The starting design is a 124-residue nanobody directed at an SRPBCC family protein from Bacteroidota. How it sits on that target is uncertain, because the prediction cannot place it with confidence. All structures and binding effects described here are computed, not measured in a lab.

Target sequence: MAEFVSEVKTVPHSDADIYTVLSDLNNLELAKDKIPQNMVKDLSFDQDSCTVTVDPVGKIRFVVVERDPNKTIKFQAEQLPFDVTMWIQLKSSADDETKMKLTIKADLNPFLKPMVSKPLQAGLDKVAESLSALPYADILNKGRIEEYQ

Starting nanobody: EVQLVESGGGLVQPGGSLTLSCAASGFTLSNYVSAWYRQAPGKKRELVAGILSDGDTGYMDSVKGRFTISRDNAKNSVYLQMNSLRAEDTAVYYCATAPSLFDLLQQRLGLILWGQGTLVTVSS

Computed backbone of the complex, before any changes:
């Protein structure tokens, strides 16, 4: 089982606020523009899933399989011939400061490991960077306004 | 027509070497993932080695260090250099291509182009 871990990102928001935004993956549309076009294609989201094409590797769909409020969102990849699991992990470090880390575990045999490891690590680091830069306050305020209307 | 044609199979003694070739026609091979599979008598077809469109390669443990996959874009061909051959390497070897690595590994019907195979026999 190979493991890939992103840099730890310091996000100037509470774990509860970050979790609220990330628990609806539609909010990740705001991160799309930060991902290089030459690395990913056909990126789409719904509340519980993300679908992307990464050449030459192929199409990957990640589906949320567990939610641990304010701490963890766990994803499982679908339609792959090997198991891939991903976590977004949050740990509060101050009232409005959270450490965020992404982890992928993949069951890679010796054939797959050299072929997929670089794209997995690069993608993981880009996702972590994009999620840390989301406009959490704006997203949360937009949701509150819509509830009053 | 779109096809893959393997060649280079034959009879060789244990410890010997062979080079298999796979020539593609009707499409540009370097835009695809290519792989060699093999099927021994009475066994399932198994992956041996692969090369991605970006040139990255992968090998199964049973052949790693003995086999080398390569691609020559000018000849629109993929090769398998087989060294230190063993009796268990006896099989029909097939070349395959697909648009992506996952298409190849999932063996999605209609997305994989197969050659007809070339027989390799390793025998004393």
């Amino acid at each position: 089982m190979a493991e890939f871990v992103s840099e730890v990102k310091t996000v100037p928001h509470s774990d509860a606020d970050i979790y609220t935004v990330l628990s609806d993956l539609n909010n990740l549309e705001l991160a799309k523009d930060k991902i290089p076009q030459n690395m990913v294609k056909d990126l789409s989201f719904d509340q519980d899933s993300c679908t992307v094409t990464v050449d030459p590797v192929g199409k990957i769909r990640f589906v949320v399989v567990e939610r641990d409020p304010n701490k963890t969102i766990k994803f499982q990849a679908e339609q792959l011939p090997f198991d891939v699991t991903m976590w977004i992990q949050l740990k509060s470090s101050a009232d409005d400061e959270t450490k965020m880390k992404l982890t992928i575990k993949a069951d890679l045999n010796p054939f797959l490991k050299p072929m997929v490891s670089k794209p997995l690590q690069a993608g993981l680091d880009k996702v972590a960077e994009s999620l840390s830069a989301l406009p959490y306050a704006d997203i949360l305020n937009k949701g509150r306004i819509e509830e009053y209307q | 027509e779109v096809q893959l044609v393997e060649s280079g199979g034959g009879l060789v003694q244990p410890g010997g070497s062979l080079t298999l070739s796979c020539a593609a026609s009707g499409f540009t091979l370097s835009n695809y993932v290519s792989a060699w599979y093999r099927q021994a008598p009475g066994k399932k077809r198994e992956l041996v080695a692969g090369i991605l469109s970006d040139g990255d390669t992968g090998y199964m443990d049973s052949v790693k260090g003995r086999f080398t996959i390569s691609r020559d874009n000018a000849k629109n061909s993929v090769y398998l250099q087989m060294n230190s051959l063993r009796a268990e390497d006896t099989a029909v070897y097939y070349c395959a291509t697909a648009p992506s690595l996952f298409d190849l590994l999932q063996q999605r019907l209609g997305l994989i182009l197969w050659g007809q195979g070339t027989l390799v026999t390793v025998s004393s």

Residues are numbered sequentially along each chain, not by an antibody scheme. Each mutant is compared with its parent, the best design up to that point.

## Y59N and L101F

With Y59N in CDR2 and L101F in CDR3, predicted affinity falls. Neither parent nor mutant has a reliable pose, so contacts cannot explain why. The starting design remains the parent.

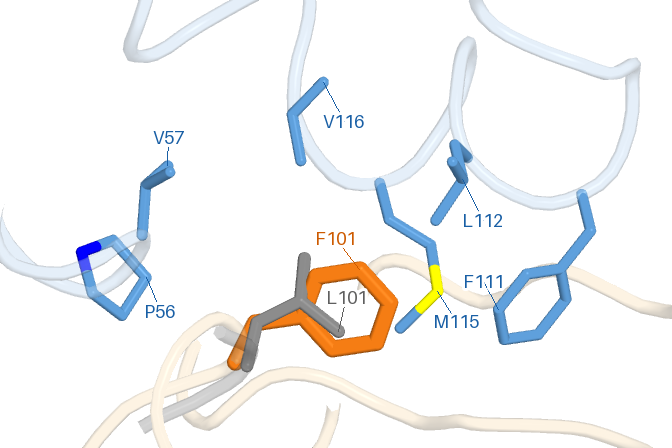
L101F near target V57, F111 and M115, with the old side chain gray, the new one orange and target residues blue. Throughout, dashed lines are the polar contacts of just the one model drawn; the discussion ignores those that don't recur across predictions.

## Q106R

Q106R, in CDR3, is predicted to stabilize the complex. The nanobody now takes up a defined position, with its arginine hydrogen-bonding to the backbone of target K59 and Q79. A long side chain tipped with hydrogen-bond donors plausibly suits this exposed backbone. The mutant becomes the parent.

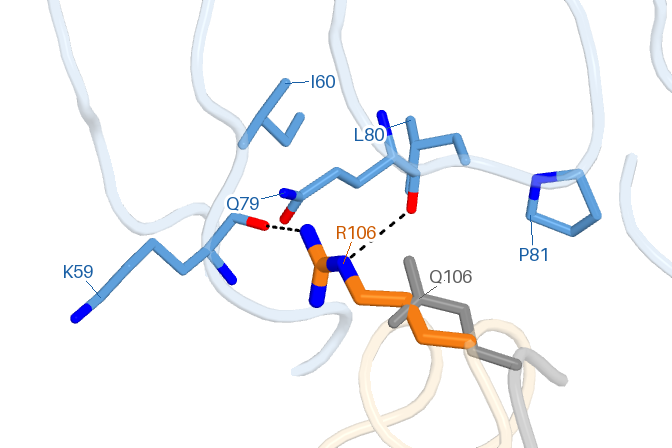
Q106R beside target K59, I60 and Q79.

## G50R and D56K

In short, the prediction for G50R with D56K is much worse. In the parent's CDR2, G50 grazes target F111 and M115, and D56 grazes M115. The mutant cannot be placed reliably. Long, positive side chains may fit poorly against this greasy patch, though neither substitution can be blamed alone. Both are dropped.

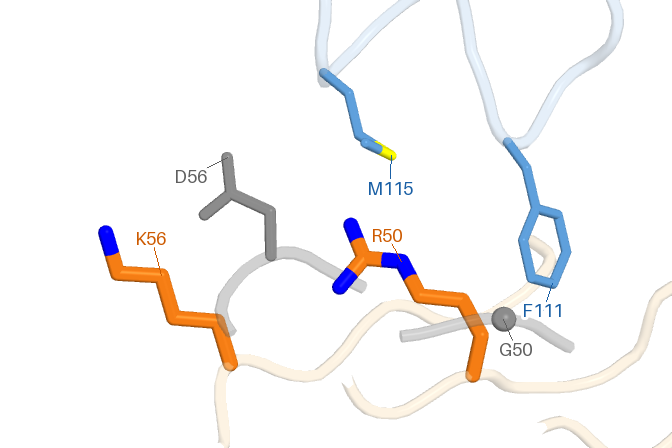
G50R and D56K with target F111 and M115.

## F102L

F102L leaves the nanobody's predicted binding about the same. Leucine keeps this CDR3 position's backbone hydrogen bond to target V57 and still rests against V57, G58, L80 and F82. Contact with target I60 goes, as does that between binder D54 and target P56. An aromatic ring appears dispensable here, but the parent keeps F102.

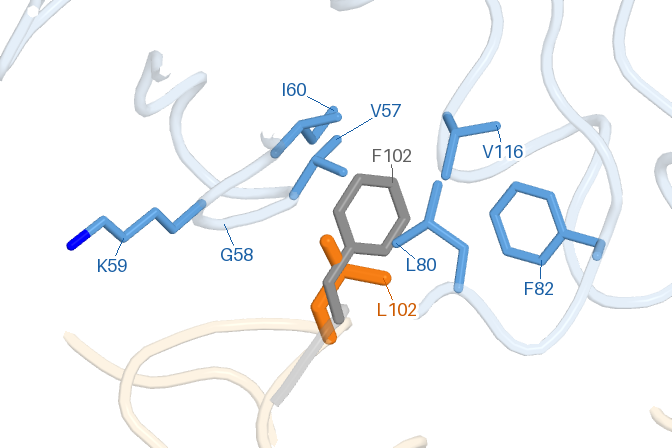
F102L among target V57, I60, L80 and F82.

## S100Y

Modelled binding improves after S100Y. The CDR3 serine hydrogen-bonds to the backbone of target V57, whereas tyrosine lies across T53, P56, V57 and G58. Binder D56 also gains a salt bridge to target K118. The broad ring probably offers more than the lost hydrogen bond, and Y100 is carried forward.

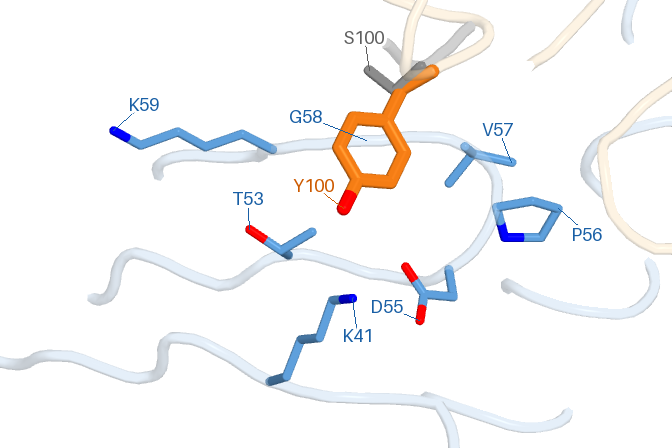
S100Y alongside target T53, P56, V57 and G58.

## R106Q

For the R106Q reversion, predicted affinity stays roughly level. Glutamine keeps the hydrogen bond to the backbone of target Q79 but not K59, and binder D61 loses contact with target P110. Arginine's earlier advantage may matter less now that Y100 helps hold the loop. R106 stays in the parent.

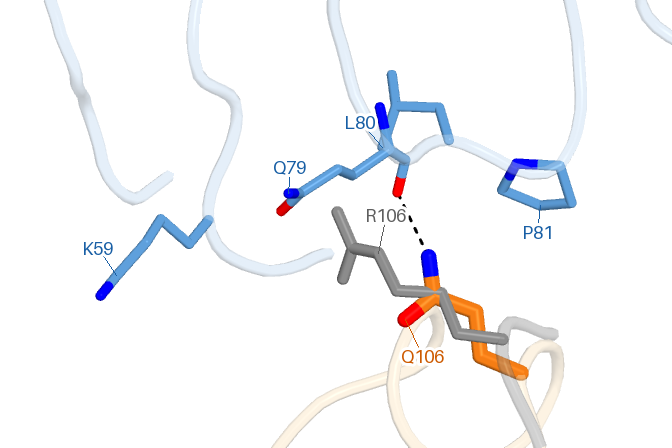
R106Q near target K59 and Q79.

## S53I and G58F

Together, S53I and G58F strongly destabilize the modelled complex. Both CDR2 residues make only glancing contact in the parent, S53 with target P56 and G58 with target F111, P114 and M115. The mutant has no dependable pose. Added bulk or the loss of a flexible glycine could be responsible, and the pair is discarded.

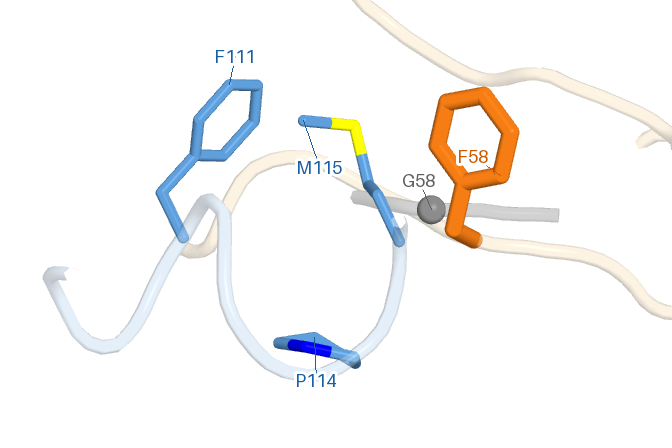
Binder G58F beside target F111, P114 and M115.

## Y59N and L101A

In a word, the prediction for Y59N with L101A is worse. Binder position 59 brushes target P110 and F111 either way. A101 keeps the backbone hydrogen bonds to target P56 and V57 but gives up leucine's packing against V57, F111 and M115. Binder F102 also loses target G58, and R106 its bond to target Q79. The missing hydrophobic bulk is a likely cause, although Y59N may contribute. The parent stands.

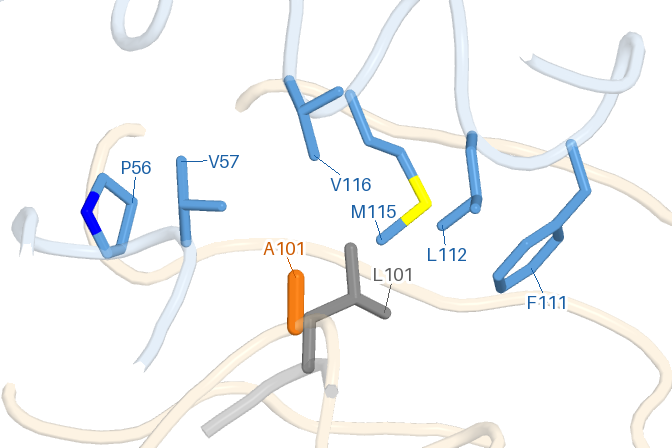
L101A with target P56, V57, F111 and M115.

## F102E

F102E is predicted to make the nanobody bind far worse. The parent's phenylalanine nestles among target V57, G58, I60, L80 and F82, while the mutant finds no clear placement. Since leucine is tolerated here, the likely problem is burying a charge in nonpolar surroundings. The substitution is rejected.

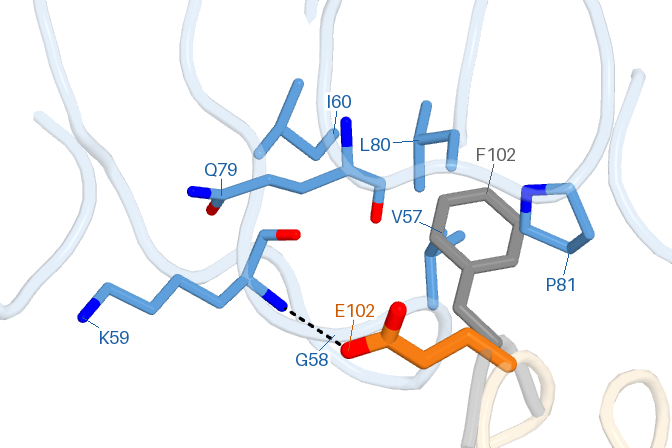
F102E near target V57, I60 and L80.

## L101I and F102L

Computed binding improves with L101I and F102L. The backbone hydrogen bonds at both positions survive. I101 still touches target V57 and M115 and trades F111 for P56 and V116, while L102 covers the same residues as phenylalanine. Binder Y59 gains a backbone hydrogen bond with target F111. F102L alone is neutral in an earlier parent, which suggests that isoleucine or the combination gives the better fit. Both are carried forward.

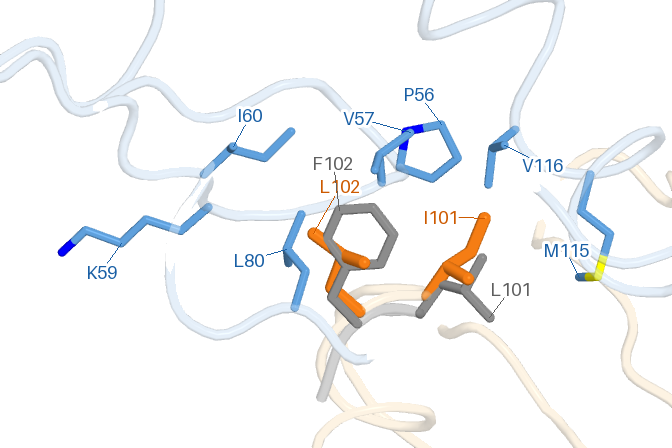
L101I and F102L among target V57, I60, L80, M115 and V116.

## R106M

For R106M, predicted affinity falls sharply, and the pose becomes uncertain. Methionine is long, but its side chain cannot donate the hydrogen bonds that arginine makes to the backbone of target K59 and Q79. Given that glutamine holds level in an earlier parent, a donor seems more important than a charge. R106 is retained.

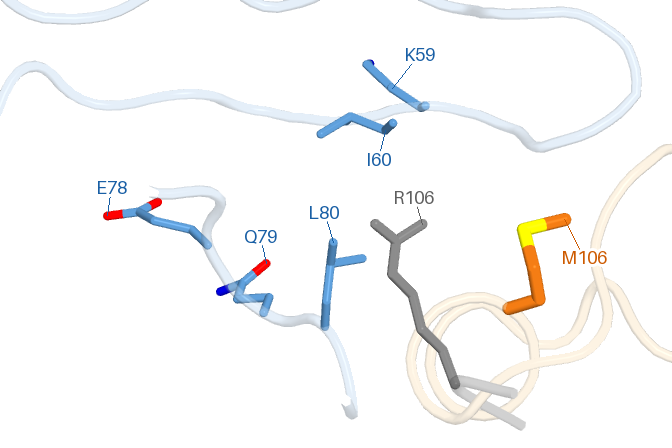
R106M laid onto the parent's pose, near target K59, E78 and Q79.

## Y100S

The Y100S reversion destabilizes the predicted complex. In this parent, tyrosine covers target T53 and D55 through G58 and hydrogen-bonds to D55. Serine only skims P56, V57 and G58, and the bond between binder Y59 and target F111 disappears. Serine seems too small to cover this surface, so Y100 stays.

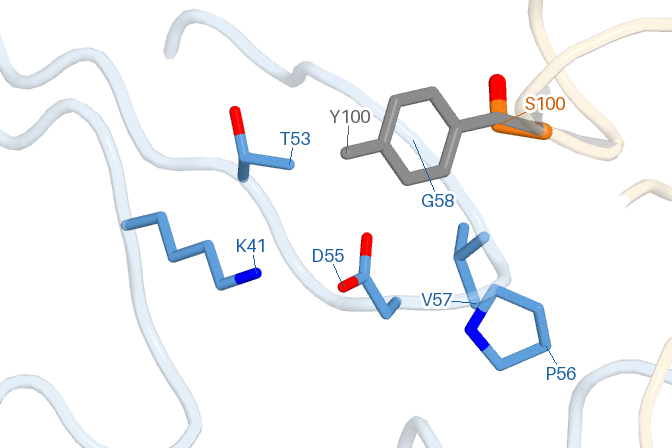
Y100S beside target T53, D55, P56 and V57.

## G50Q and D56S

The computed verdict on G50Q with D56S is much worse. The parent's G50 lightly touches target F111 and M115, its D56 has no persistent contact, and the mutant cannot be positioned with confidence. Crowding at position 50 is plausible, but this pair does not isolate it. Neither substitution is kept.

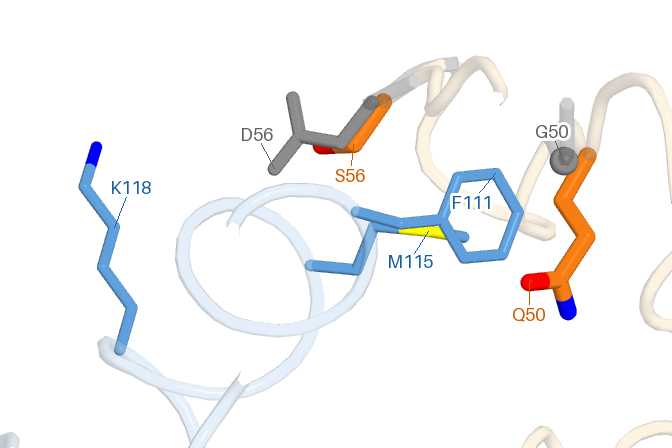
G50Q and D56S with target F111, M115 and K118.

## G50L

G50L makes the nanobody a weaker predicted binder. Leucine does press against target F111 and M115, which glycine hardly reaches. However, binder L52 loses target P56, Y59 loses its bond to F111, and D61 loses P110. Even a chemically well-matched side chain here seems to wedge neighbouring contacts apart. The parent keeps G50.

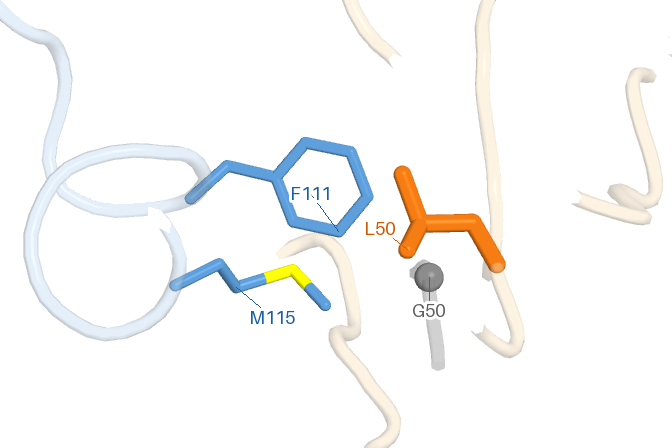
G50L next to target F111 and M115.

## Y100G

Predicted binding deteriorates severely after Y100G. Glycine has nothing to replace the ring lying over target T53 and D55 through G58, and no reliable pose remains. It may also loosen CDR3, which could explain why it fares worse than serine. The parent is unchanged.

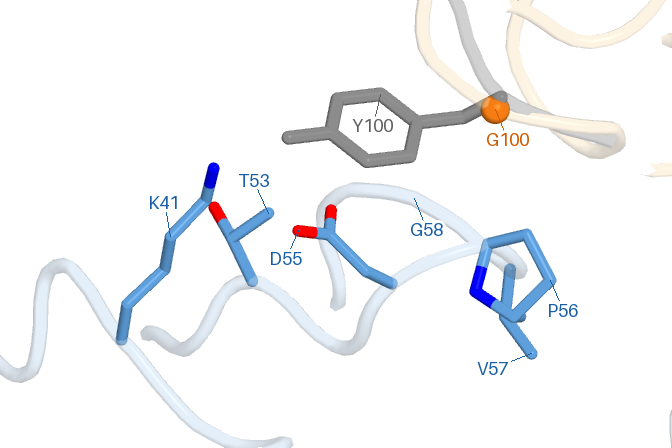
Y100G near target T53, D55, P56 and G58.

## D56T and P99K

With D56T in CDR2 and P99K in CDR3, predicted affinity rises. Neither original residue contacts the target consistently. Now T56 brushes target P114 and M115, and K99 brushes target P56. Such light contacts do not explain the gain or show which substitution supplies it. The mutant becomes the parent.

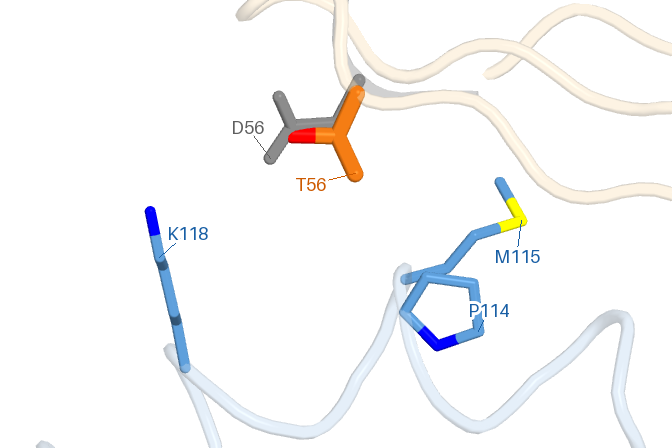
Binder D56T beside target P114, M115 and K118.

## Y100R

Y100R is expected to destabilize the complex. Arginine still lies against target T53, P56 and G58 but misses V57. A flexible, charged chain is probably a poorer match for this surface than a flat ring, and Y100 is kept.

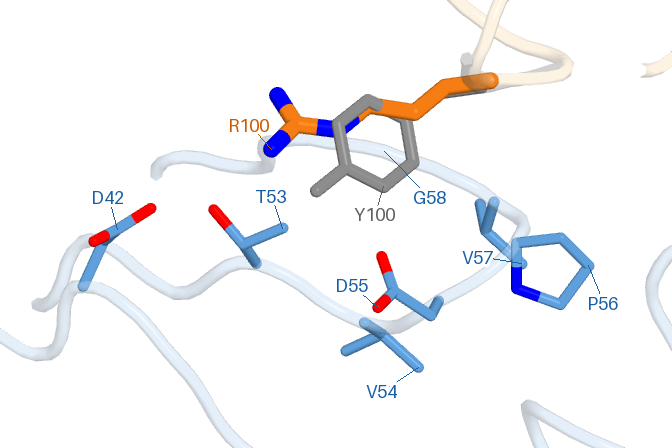
Y100R with target T53, P56, V57 and G58.

## The final design

The best design overall carries D56T, P99K, S100Y, L101I, F102L and Q106R. It is predicted to bind far better than the start, with moderate confidence in the modelled interface.

Final sequence: EVQLVESGGGLVQPGGSLTLSCAASGFTLSNYVSAWYRQAPGKKRELVAGILSDGTTGYMDSVKGRFTISRDNAKNSVYLQMNSLRAEDTAVYYCATAKYILDLLRQRLGLILWGQGTLVTVSS

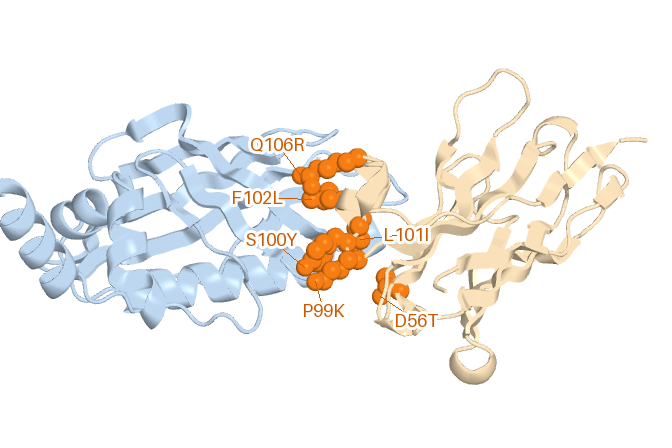
The final complex, with the target pale blue, the binder pale orange and side chains that differ from the start as orange spheres.

## What this target wants

The predictions favor a CDR3 that pairs its backbone with target P56 and V57 and covers the surrounding nonpolar surface. Tyrosine is the best residue tried at binder position 100. Positions 101 and 102 supply the backbone bonds and suit hydrophobic side chains, with isoleucine and leucine the best pair tried. Binder L105 adds packing against target P81, F82 and L112. Position 106 favors a hydrogen-bond donor for the target backbone, with arginine reaching K59 as well as Q79.

CDR2 and the framework complete the interface. Binder L52 rests on target P56 and M115, and binder Y59 bonds through its backbone to target F111. Framework L47 and M60 also meet F111, while framework D61 lies against target P110.

The predictions disfavor small residues or arginine at binder position 100, a negative charge at 102, a nonpolar side chain at 106 and added bulk at 50. On the weaker evidence of paired substitutions, they also argue against enlarging 53 and 58, and against Y59N combined with alanine or phenylalanine at 101.